A proline in an exposed loop, flanked by a methionine and a valine, sits at the centre of this site on ferrous iron transport protein A from Propionispora. The binder is an antibody Fv, and its residues carry the prefix HC or LC for the heavy or light chain. Unprefixed residues belong to the target, and numbering runs sequentially along each chain. Every structure and effect described here is computed, not measured.

Target: MNLTQLKSGDAGLITALQRLSGADQRKLIAFGLVPGALLQVLQTMPVYVVKIENTELALDYEMARAIVVRRKF

Starting design: VH: EVQLQQSGPDLVKPGASVKISCKTSGYTFTDSIMHWVKQSHGKSLEWIGGIHIPQDEYSYNQKFKDKATMTVDKSSSTGYMELRSLTSEDSAVYYCTREDYSEDSGSTRFYWGQGTLVTVSS VL: DIQMTQTTSSLSASLGDRVTITCSASQGFIKFFNWYQQKPDGTVKLLIYYADKLASGVPSRFSGSGSGTDYSLTISNLEPEDIATYYCQQYLNLPLTFGGGTKLEIK

The two are predicted to dock like this:
Amino acid sequence: MNLTQLKSGDAGLITALQRLSGADQRKLIAFGLVPGALLQVLQTMPVYVVKIENTELALDYEMARAIVVRRKF
Amino acid sequence: EVQLQQSGPDLVKPGASVKISCKTSGYTFTDSIMHWVKQSHGKSLEWIGGIHIPQDEYSYNQKFKDKATMTVDKSSSTGYMELRSLTSEDSAVYYCTREDYSEDSGSTRFYWGQGTLVTVSS
Amino acid sequence: DIQMTQTTSSLSASLGDRVTITCSASQGFIKFFNWYQQKPDGTVKLLIYYADKLASGVPSRFSGSGSGTDYSLTISNLEPEDIATYYCQQYLNLPLTFGGGTKLEIK
């Protein structure tokens, strides 16, 4: 499943990044959005906002759907 | 290509209700957000509310929460907005718009309907 | 709420001119910023998304730039079909907010 399938307040374990340009992938990696990282969804509208440790990052739909996750309870 | 087709113009009396439709075509059912926007004559655009369709999440501009009701029929890819207790201040053009991405480009897009004129006459 | 301000409400220019329309936001933010064209018949089209990315099917004479709170739309080589009102819009936070518009007229 990808990040856009999570609701506000959900947590997800990142398992892969897919279908991104090298530049976009480097940006996500620089902010800690890598396989093995845990994210929390803070906002889904109008764009996705996620929290990784102490960093909040806004993602457009294209970037959000490229983040493969497993829902964490 | 994503296309949004809105219902035709309405002339209505004060105190009545109107329901505007917005049918989306030209894509598969993917994650998308539908917004409704008001444009009064000679005035700026105002956001009424939005629906995160896959998550069934609704958000209204506080200004419109007692005026507008948004619904979605996922099976027909059609959104609706009902305006109730109409007054002359509700006379405007109403747009639906969708936050979608293009499958070919992979970029988020904002696609707009043609607008629906609502005229409230006494 | 993020307030969007277009201080110029109308502009007159000649065919072939370079025209710049500006928009400022009340808060510092990221590039979740659109430019729209509204034709006199009411048709609204996205021109620029993410502050500087050209939407599909939009002529290359349109471009967007800016960062922080200050953004601009540039039309190089103005053409007759560019008679329209241009709106900026932020899409970082709800409510979505729009500038007041800049009406472009050709002399």
């Amino acid at each position: 499943m990808n990040l856009t399938q999570l609701k506000s307040g959900d947590a997800g374990l990142i398992t892969a990044l897919q279908r991104l340009s090298g530049a976009d992938q480097r940006k996500l990696i620089a902010f800690g959005l890598v396989p093995g990282a845990l994210l929390q969804v803070l906002q889904t509208m109008p764009v996705y906002v996620v929290k990784i440790e102490n960093t909040e990052l806004a993602l457009d739909y294209e970037m959000a759907r490229a983040i493969v996750v497993r829902r964490k309870f | 290509e994503v296309q949004l087709q809105q219902s035709g113009p309405d002339l209505v009396k004060p105190g009545a209700s109107v329901k505007i439709s917005c049918k989306t075509s030209g894509y598969t059912f993917t994650d998308s957000i539908m917004h409704w926007v008001k444009q009064s004559h000679g005035k700026s655009l105002e956001w009424i509310g939005g629906i995160h369709i896959p998550q069934d999440e609704y958000s209204y501009n506080q200004k419109f929460k007692d005026k507008a009701t948004m619904t979605v029929d996922k099976s027909s890819s059609t959104g609706y907005m009902e305006l109730r207790s109409l007054t002359s201040e509700d006379s405007a053009v109403y747009y639906c718009t969708r936050e979608d991405y293009s499958e070919d480009s992979g970029s988020t897009r904002f696609y707009w309907g043609q607008g629906t004129l609502v005229t409230v006459s006494s | 709420d993020i307030q969007m301000t277009q201080t110029t409400s109308s502009l007159s220019a000649s065919l072939g001119d370079r025209v710049t329309i500006t928009c400022s936001a009340s808060q510092g933010f990221i590039k979740f910023f659109n430019w729209y064209q509204q034709k006199p018949d009411g048709t609204v089209k996205l021109l620029i998304y993410y502050a500087d990315k050209l939407a599909s099917g939009v002529p290359s004479r349109f471009s967007g730039s800016g960062s922080g709170t200050d953004y601009s739309l540039t039309i190089s080589n103005l053409e007759p079909e560019d008679i329209a009102t241009y709106y900026c819009q932020q899409y970082l936070n709800l409510p979505l907010t729009f500038g007041g518009g800049t009406k472009l007229e050709i002399k």

At the outset, both chains surround Met45, Pro46 and Val47. CDR-H2 reaches Thr44 and the stretch from Thr4 to Lys7, while CDR-H3 meets the helix bearing Tyr61 and Arg65. Each mutant is built on the current lead and compared with it.

What is the predicted effect of HC I33N, Q55E and E57T on binding?

Negative. In the starting design, HC Ile33 rests against Met45 and Pro46, HC Gln55 hydrogen-bonds to the backbone from Thr4 to Leu6, and HC Glu57 bonds to Thr44. The mutant cannot be placed reliably, so its contacts are unknown. Losing a hydrophobic side chain or an amide hydrogen-bond donor could each hurt. The starting design stays.

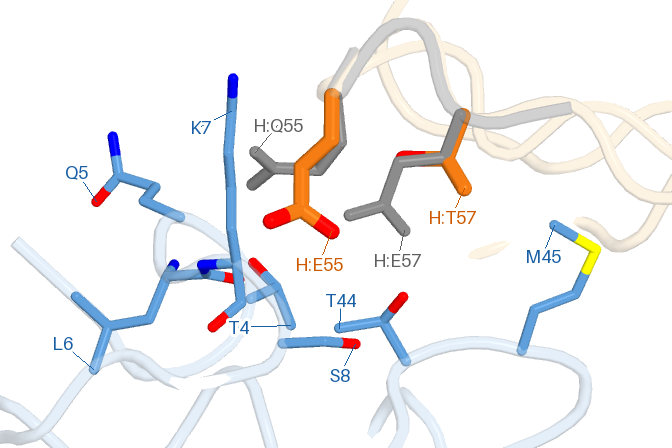
HC Q55E and E57T are overlaid on the earlier pose near Thr4 to Ser8 and Thr44, with old side chains gray, new ones orange and target residues blue. Only one of the repeated predictions is pictured each time, with dashes for its possible hydrogen bonds; only those that persist from model to model count as bonds in the text.

True or false: the HC D31N mutant is predicted to bind less tightly than the current lead.

False; it is predicted to bind more tightly and becomes the lead. This CDR-H1 position lies against Tyr61 both before and after, while HC Tyr101 gains a contact with Glu62. Removing a negative charge near that acidic residue may help, though the contacts do not establish the cause.

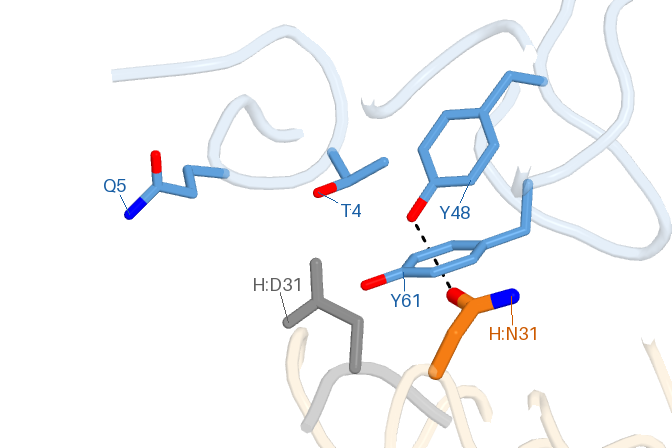
HC D31N is shown with Thr4, Gln5, Tyr48 and Tyr61.

Should we worry that HC H52N with E103D might spoil binding?

Yes, binding is predicted to worsen, and the pair is set aside. HC His52 touches Thr44 and Met45 and hydrogen-bonds to Tyr48. The asparagine keeps Met45 but trades the Tyr48 bond for one to the Thr44 backbone. In CDR-H3, HC Glu103 forms a salt bridge with Arg65, which the shorter aspartate scarcely reaches, and HC Tyr101 also loses Arg65. Either change could be responsible.

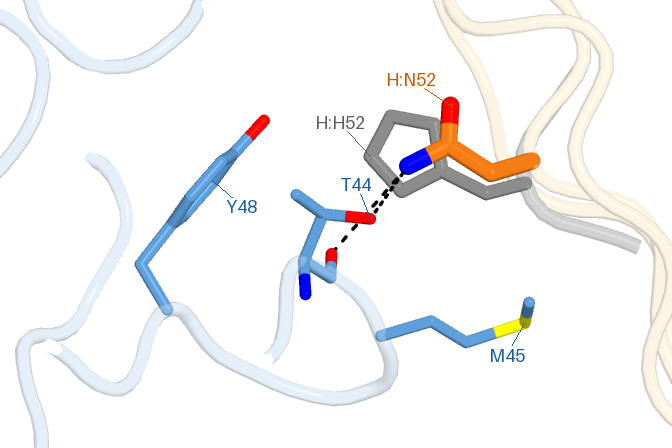
HC H52N is shown with Thr44, Met45 and Tyr48.

How does a mutant with HC H52N, HC Y101W and LC L92D compare with the current lead?

It is predicted to fall far short and is dropped. The changes affect the bond from HC His52 to Tyr48, the fit of HC Tyr101 against Tyr61, Glu62 and Arg65, and LC Leu92, whose backbone bonds to Gln43. No dependable pose emerges to show what goes wrong, though the larger ring and the new charge are plausible burdens.

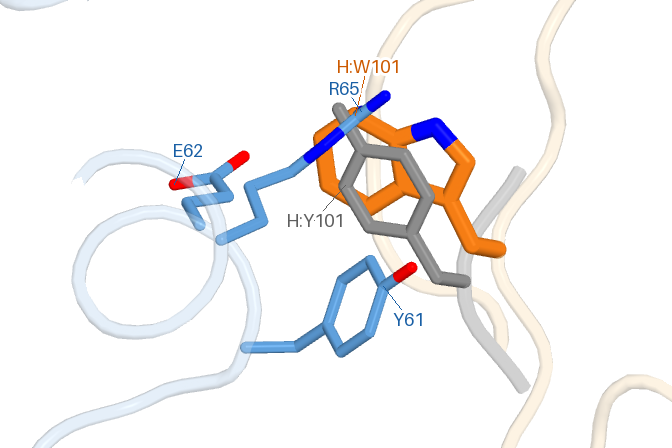
HC Y101W is overlaid on the earlier pose beside Tyr61, Glu62 and Arg65.

What verdict describes the predicted effect of HC G106K with LC Y91W and L96V?

Neutral. In CDR-L3, tryptophan covers Pro46 and Val47 as tyrosine does, and valine keeps leucine's contact with Pro46. HC Gly106 only grazes Glu62, whereas the lysine brings a positive charge close to Arg65. New contacts, HC Ser59 against Met45 and a hydrogen bond from LC Tyr50 to Asp60, may offset that repulsion. The lead is unchanged.

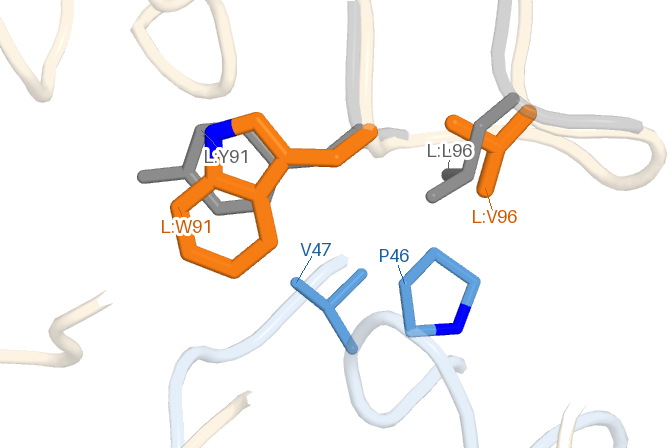
LC Y91W and L96V are shown with Pro46 and Val47.

True or false: HC Q55N, HC E99Q and LC L96P together weaken predicted binding.

False; modelled binding tightens, and all three are carried forward. HC Asn55 keeps the glutamine's bonds to the Thr4 and Leu6 backbone and adds packing and a backbone hydrogen bond with Lys7. HC Glu99 hardly meets Pro46, but glutamine lies against it and bonds to its backbone, presumably because an amide can donate to a carbonyl where a carboxylate cannot. LC Pro96 preserves the contact with Pro46.

Elsewhere, HC Ser59 gains Met45, LC Leu94 shifts from Met45 to Gln43, and HC Tyr101 loses Glu62 and Arg65. The gain belongs to the three changes as a set.

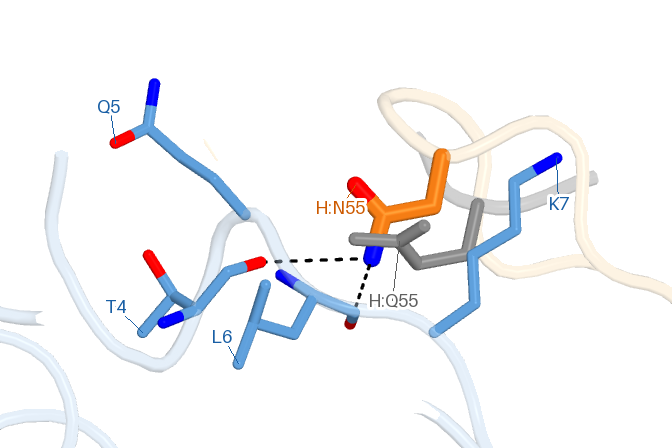
HC Q55N is shown with Thr4, Gln5, Leu6 and Lys7.

Is there reason to fear that HC G106K alone harms binding?

No, predicted binding stays about the same. Lysine, like glycine, only brushes Glu62, which suggests that this CDR-H3 position is too peripheral for a useful salt bridge. The glycine stays.

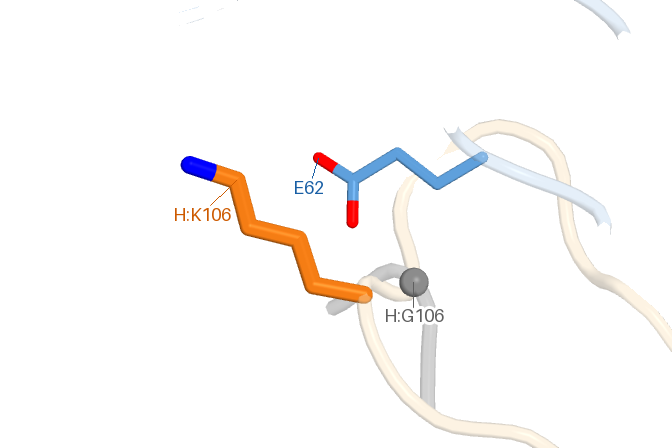
HC G106K is shown with Glu62.

How does HC G50Y measure up against the current lead?

It is expected to do far worse and is discarded. HC Gly50, in CDR-H2, lies just within reach of Met45. The mutant has no trustworthy pose, but a reasonable inference is that an aromatic ring crowds a space that suits a residue without a side chain.

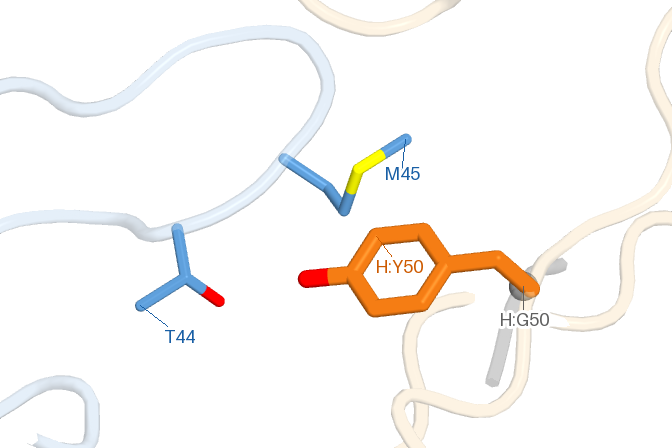
HC G50Y is overlaid on the earlier pose beside Thr44 and Met45.

How do HC Y58T, HC Q99E and LC L92D affect predicted binding?

Negatively, and by a wide margin, so none is kept. In the lead, HC Tyr58 skims Met45, HC Gln99 bonds to the Pro46 backbone, and the LC Leu92 backbone bonds to Gln43. The mutant's placement is uncertain. It removes a donor and adds acidic groups around a largely nonpolar loop, which may be costly. LC L92D has now appeared in two large losses, though never alone.

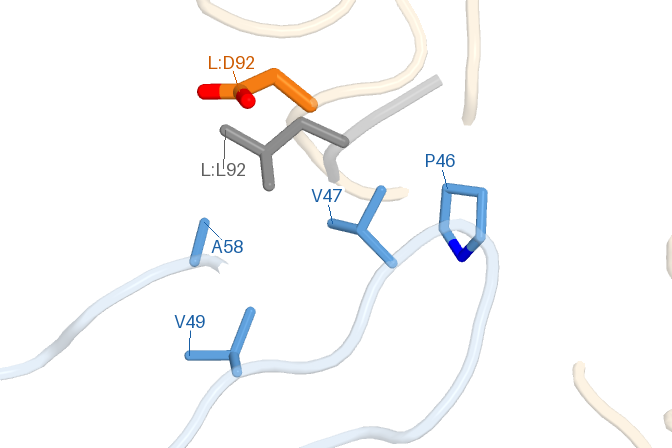
LC L92D is overlaid on the earlier pose near Pro46, Val47, Val49 and Ala58.

True or false: LC L92Y is expected to bind less tightly than the current lead.

True, its predicted binding is weaker, and leucine stays. The backbone bond to Gln43 survives, and the tyrosine even adds a contact with Ala58. The contacts do not explain the loss, a reminder that touching more of the target need not improve a design.

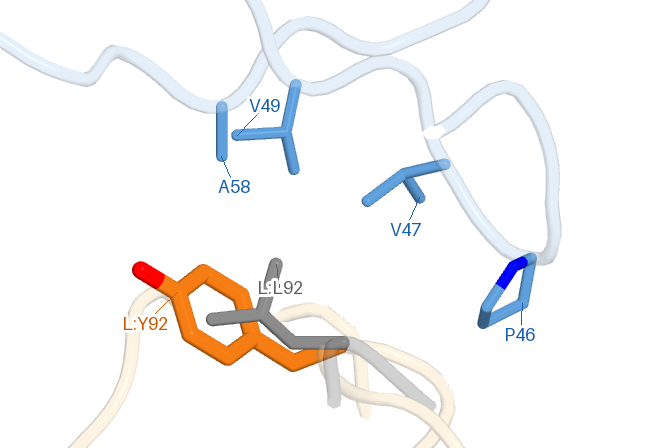
LC L92Y is shown with Pro46, Val47, Val49 and Ala58.

Should LC F32H make us nervous about binding?

No, it seems to leave modelled binding alone. In CDR-L1, phenylalanine lies across Val47, Ala58 and Asp60, while the smaller, more polar histidine keeps only Val47. A new hydrogen bond from HC Tyr101 to the Pro46 backbone may compensate. The lead retains phenylalanine.

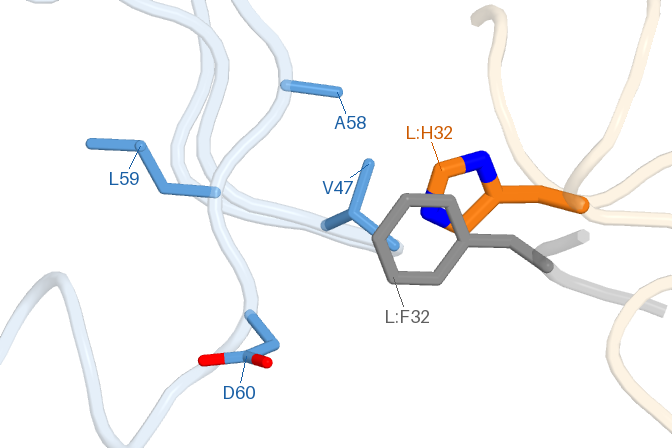
LC F32H is shown with Val47, Ala58, Leu59 and Asp60.

How does HC H52N with P54I fare against the current lead?

It is predicted to outperform the lead and replaces it. HC Pro54 has no steady contact, whereas isoleucine reaches Thr4 and Tyr61. HC Asn52 keeps the histidine's bond to Tyr48 and turns its contact with Thr44 into a bond to that residue's backbone. HC Asn55 gains Gln5 and a bond to Thr44 but gives up its backbone bond to Lys7. HC Ile33 picks up Pro46, and LC Phe32 loses Asp60.

Since HC H52N also appears in two weaker mutants, its value may depend on its neighbours, or the isoleucine's hydrophobic packing may supply the gain. Neither change is tested alone.

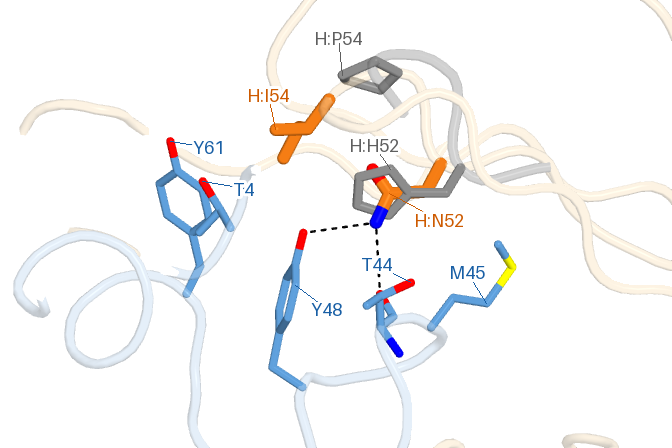
HC H52N and P54I are shown with Thr4, Thr44, Met45, Tyr48 and Tyr61.

What is the predicted effect of LC Y91R, L92G and L94E?

Negative, and strongly so, which leaves the lead as it is. LC Arg91 keeps Pro46 but loses the tyrosine's contact with Val47. LC Glu94 gains a backbone bond to Gln43 but loses the leucine's contacts with Met45 and Pro46, while LC Gly92 still bonds to Gln43. HC His35 replaces HC Ile33 against Pro46, and LC Phe32 regains Asp60. The likely problem is that charged side chains make a poor cover for this hydrophobic loop.

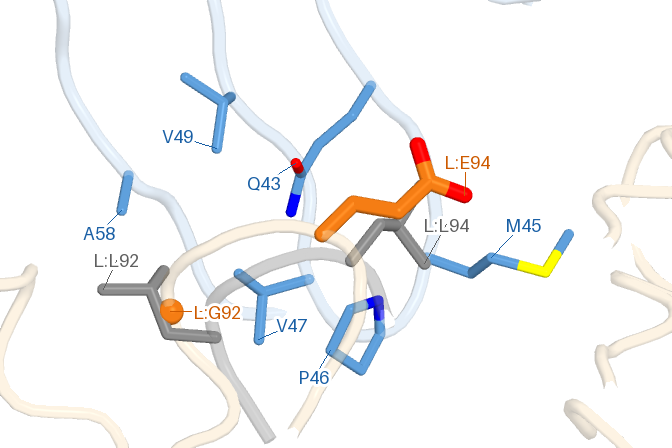
LC L92G and L94E are shown with Gln43, Met45, Pro46 and Val47.

True or false: HC N55Q loosens predicted binding.

True, the mutant is predicted to bind less tightly, so asparagine stays. HC Asn55 bonds to Thr44 and the Leu6 backbone and touches Gln5 and Lys7. Glutamine keeps Gln5 but bonds to the Thr4 backbone instead. HC Asn52 also loses Tyr48, and HC Ile54 loses Thr4 and Tyr61. One extra methylene appears to unsettle the fit of CDR-H2.

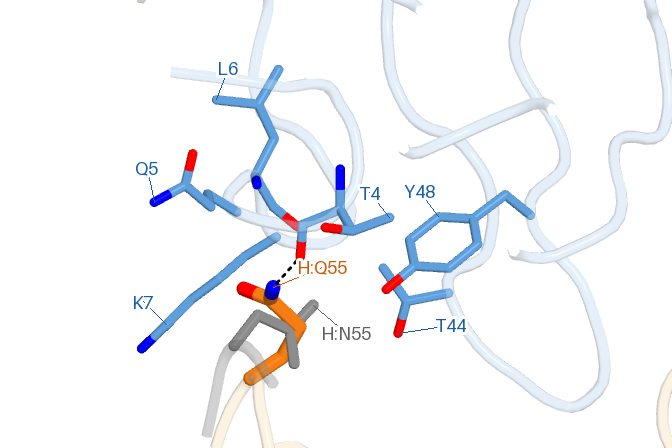
HC N55Q is shown with Thr4 to Lys7, Thr44 and Tyr48.

Need we worry that HC D104E damages binding?

No, computed binding is roughly equal. Neither acid makes steady contact with the target from this CDR-H3 position, and added packing of HC Gln99 against Pro46 brings no clear benefit. The aspartate stays.

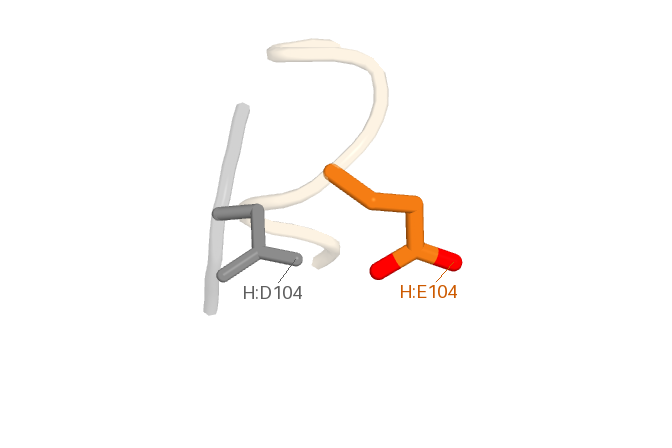
HC D104E is shown with no target residue close enough to draw.

The best design overall carries HC D31N, H52N, P54I, Q55N and E99Q with LC L96P. It is predicted to bind far better than the start, and its interface is modelled with confidence.

Final design: VH: EVQLQQSGPDLVKPGASVKISCKTSGYTFTNSIMHWVKQSHGKSLEWIGGINIINDEYSYNQKFKDKATMTVDKSSSTGYMELRSLTSEDSAVYYCTRQDYSEDSGSTRFYWGQGTLVTVSS VL: DIQMTQTTSSLSASLGDRVTITCSASQGFIKFFNWYQQKPDGTVKLLIYYADKLASGVPSRFSGSGSGTDYSLTISNLEPEDIATYYCQQYLNLPPTFGGGTKLEIK

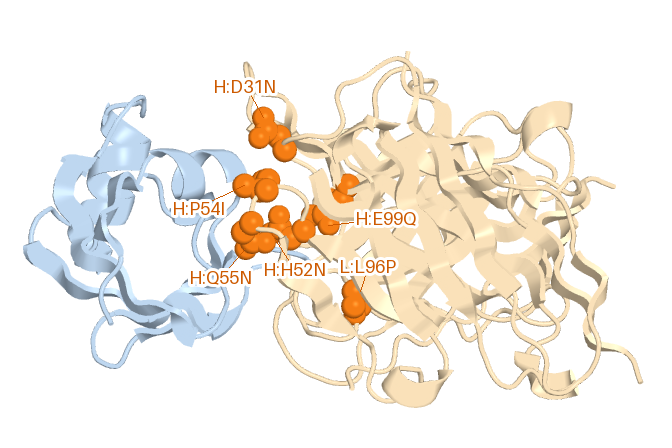
The final complex is shown with the target pale blue, the binder pale orange and the side chains that differ from the start as orange spheres.

The predictions favor a hydrophobic cradle for Met45, Pro46 and Val47, formed by HC Ile33 and LC Phe32, Tyr91, Leu94 and Pro96, with some tolerance for other rings at LC 32 and 91. Around it they favor neutral amides: HC Gln99 for the Pro46 backbone, HC Asn52 for Thr44 and Tyr48, and HC Asn55 for Leu6 and Thr44. HC Ile54 and Tyr101 lie against Tyr61, while HC Glu57 bonds to Ser8 and Thr44. The clearest preferences, each isolated by a single change, are asparagine over aspartate at HC 31, asparagine over glutamine at HC 55, and glycine at HC 50 and leucine at LC 92 over tyrosine. The predictions argue against bulk at those last two positions and, on the evidence of combined changes, against new charges in CDR-L3 beside the proline loop.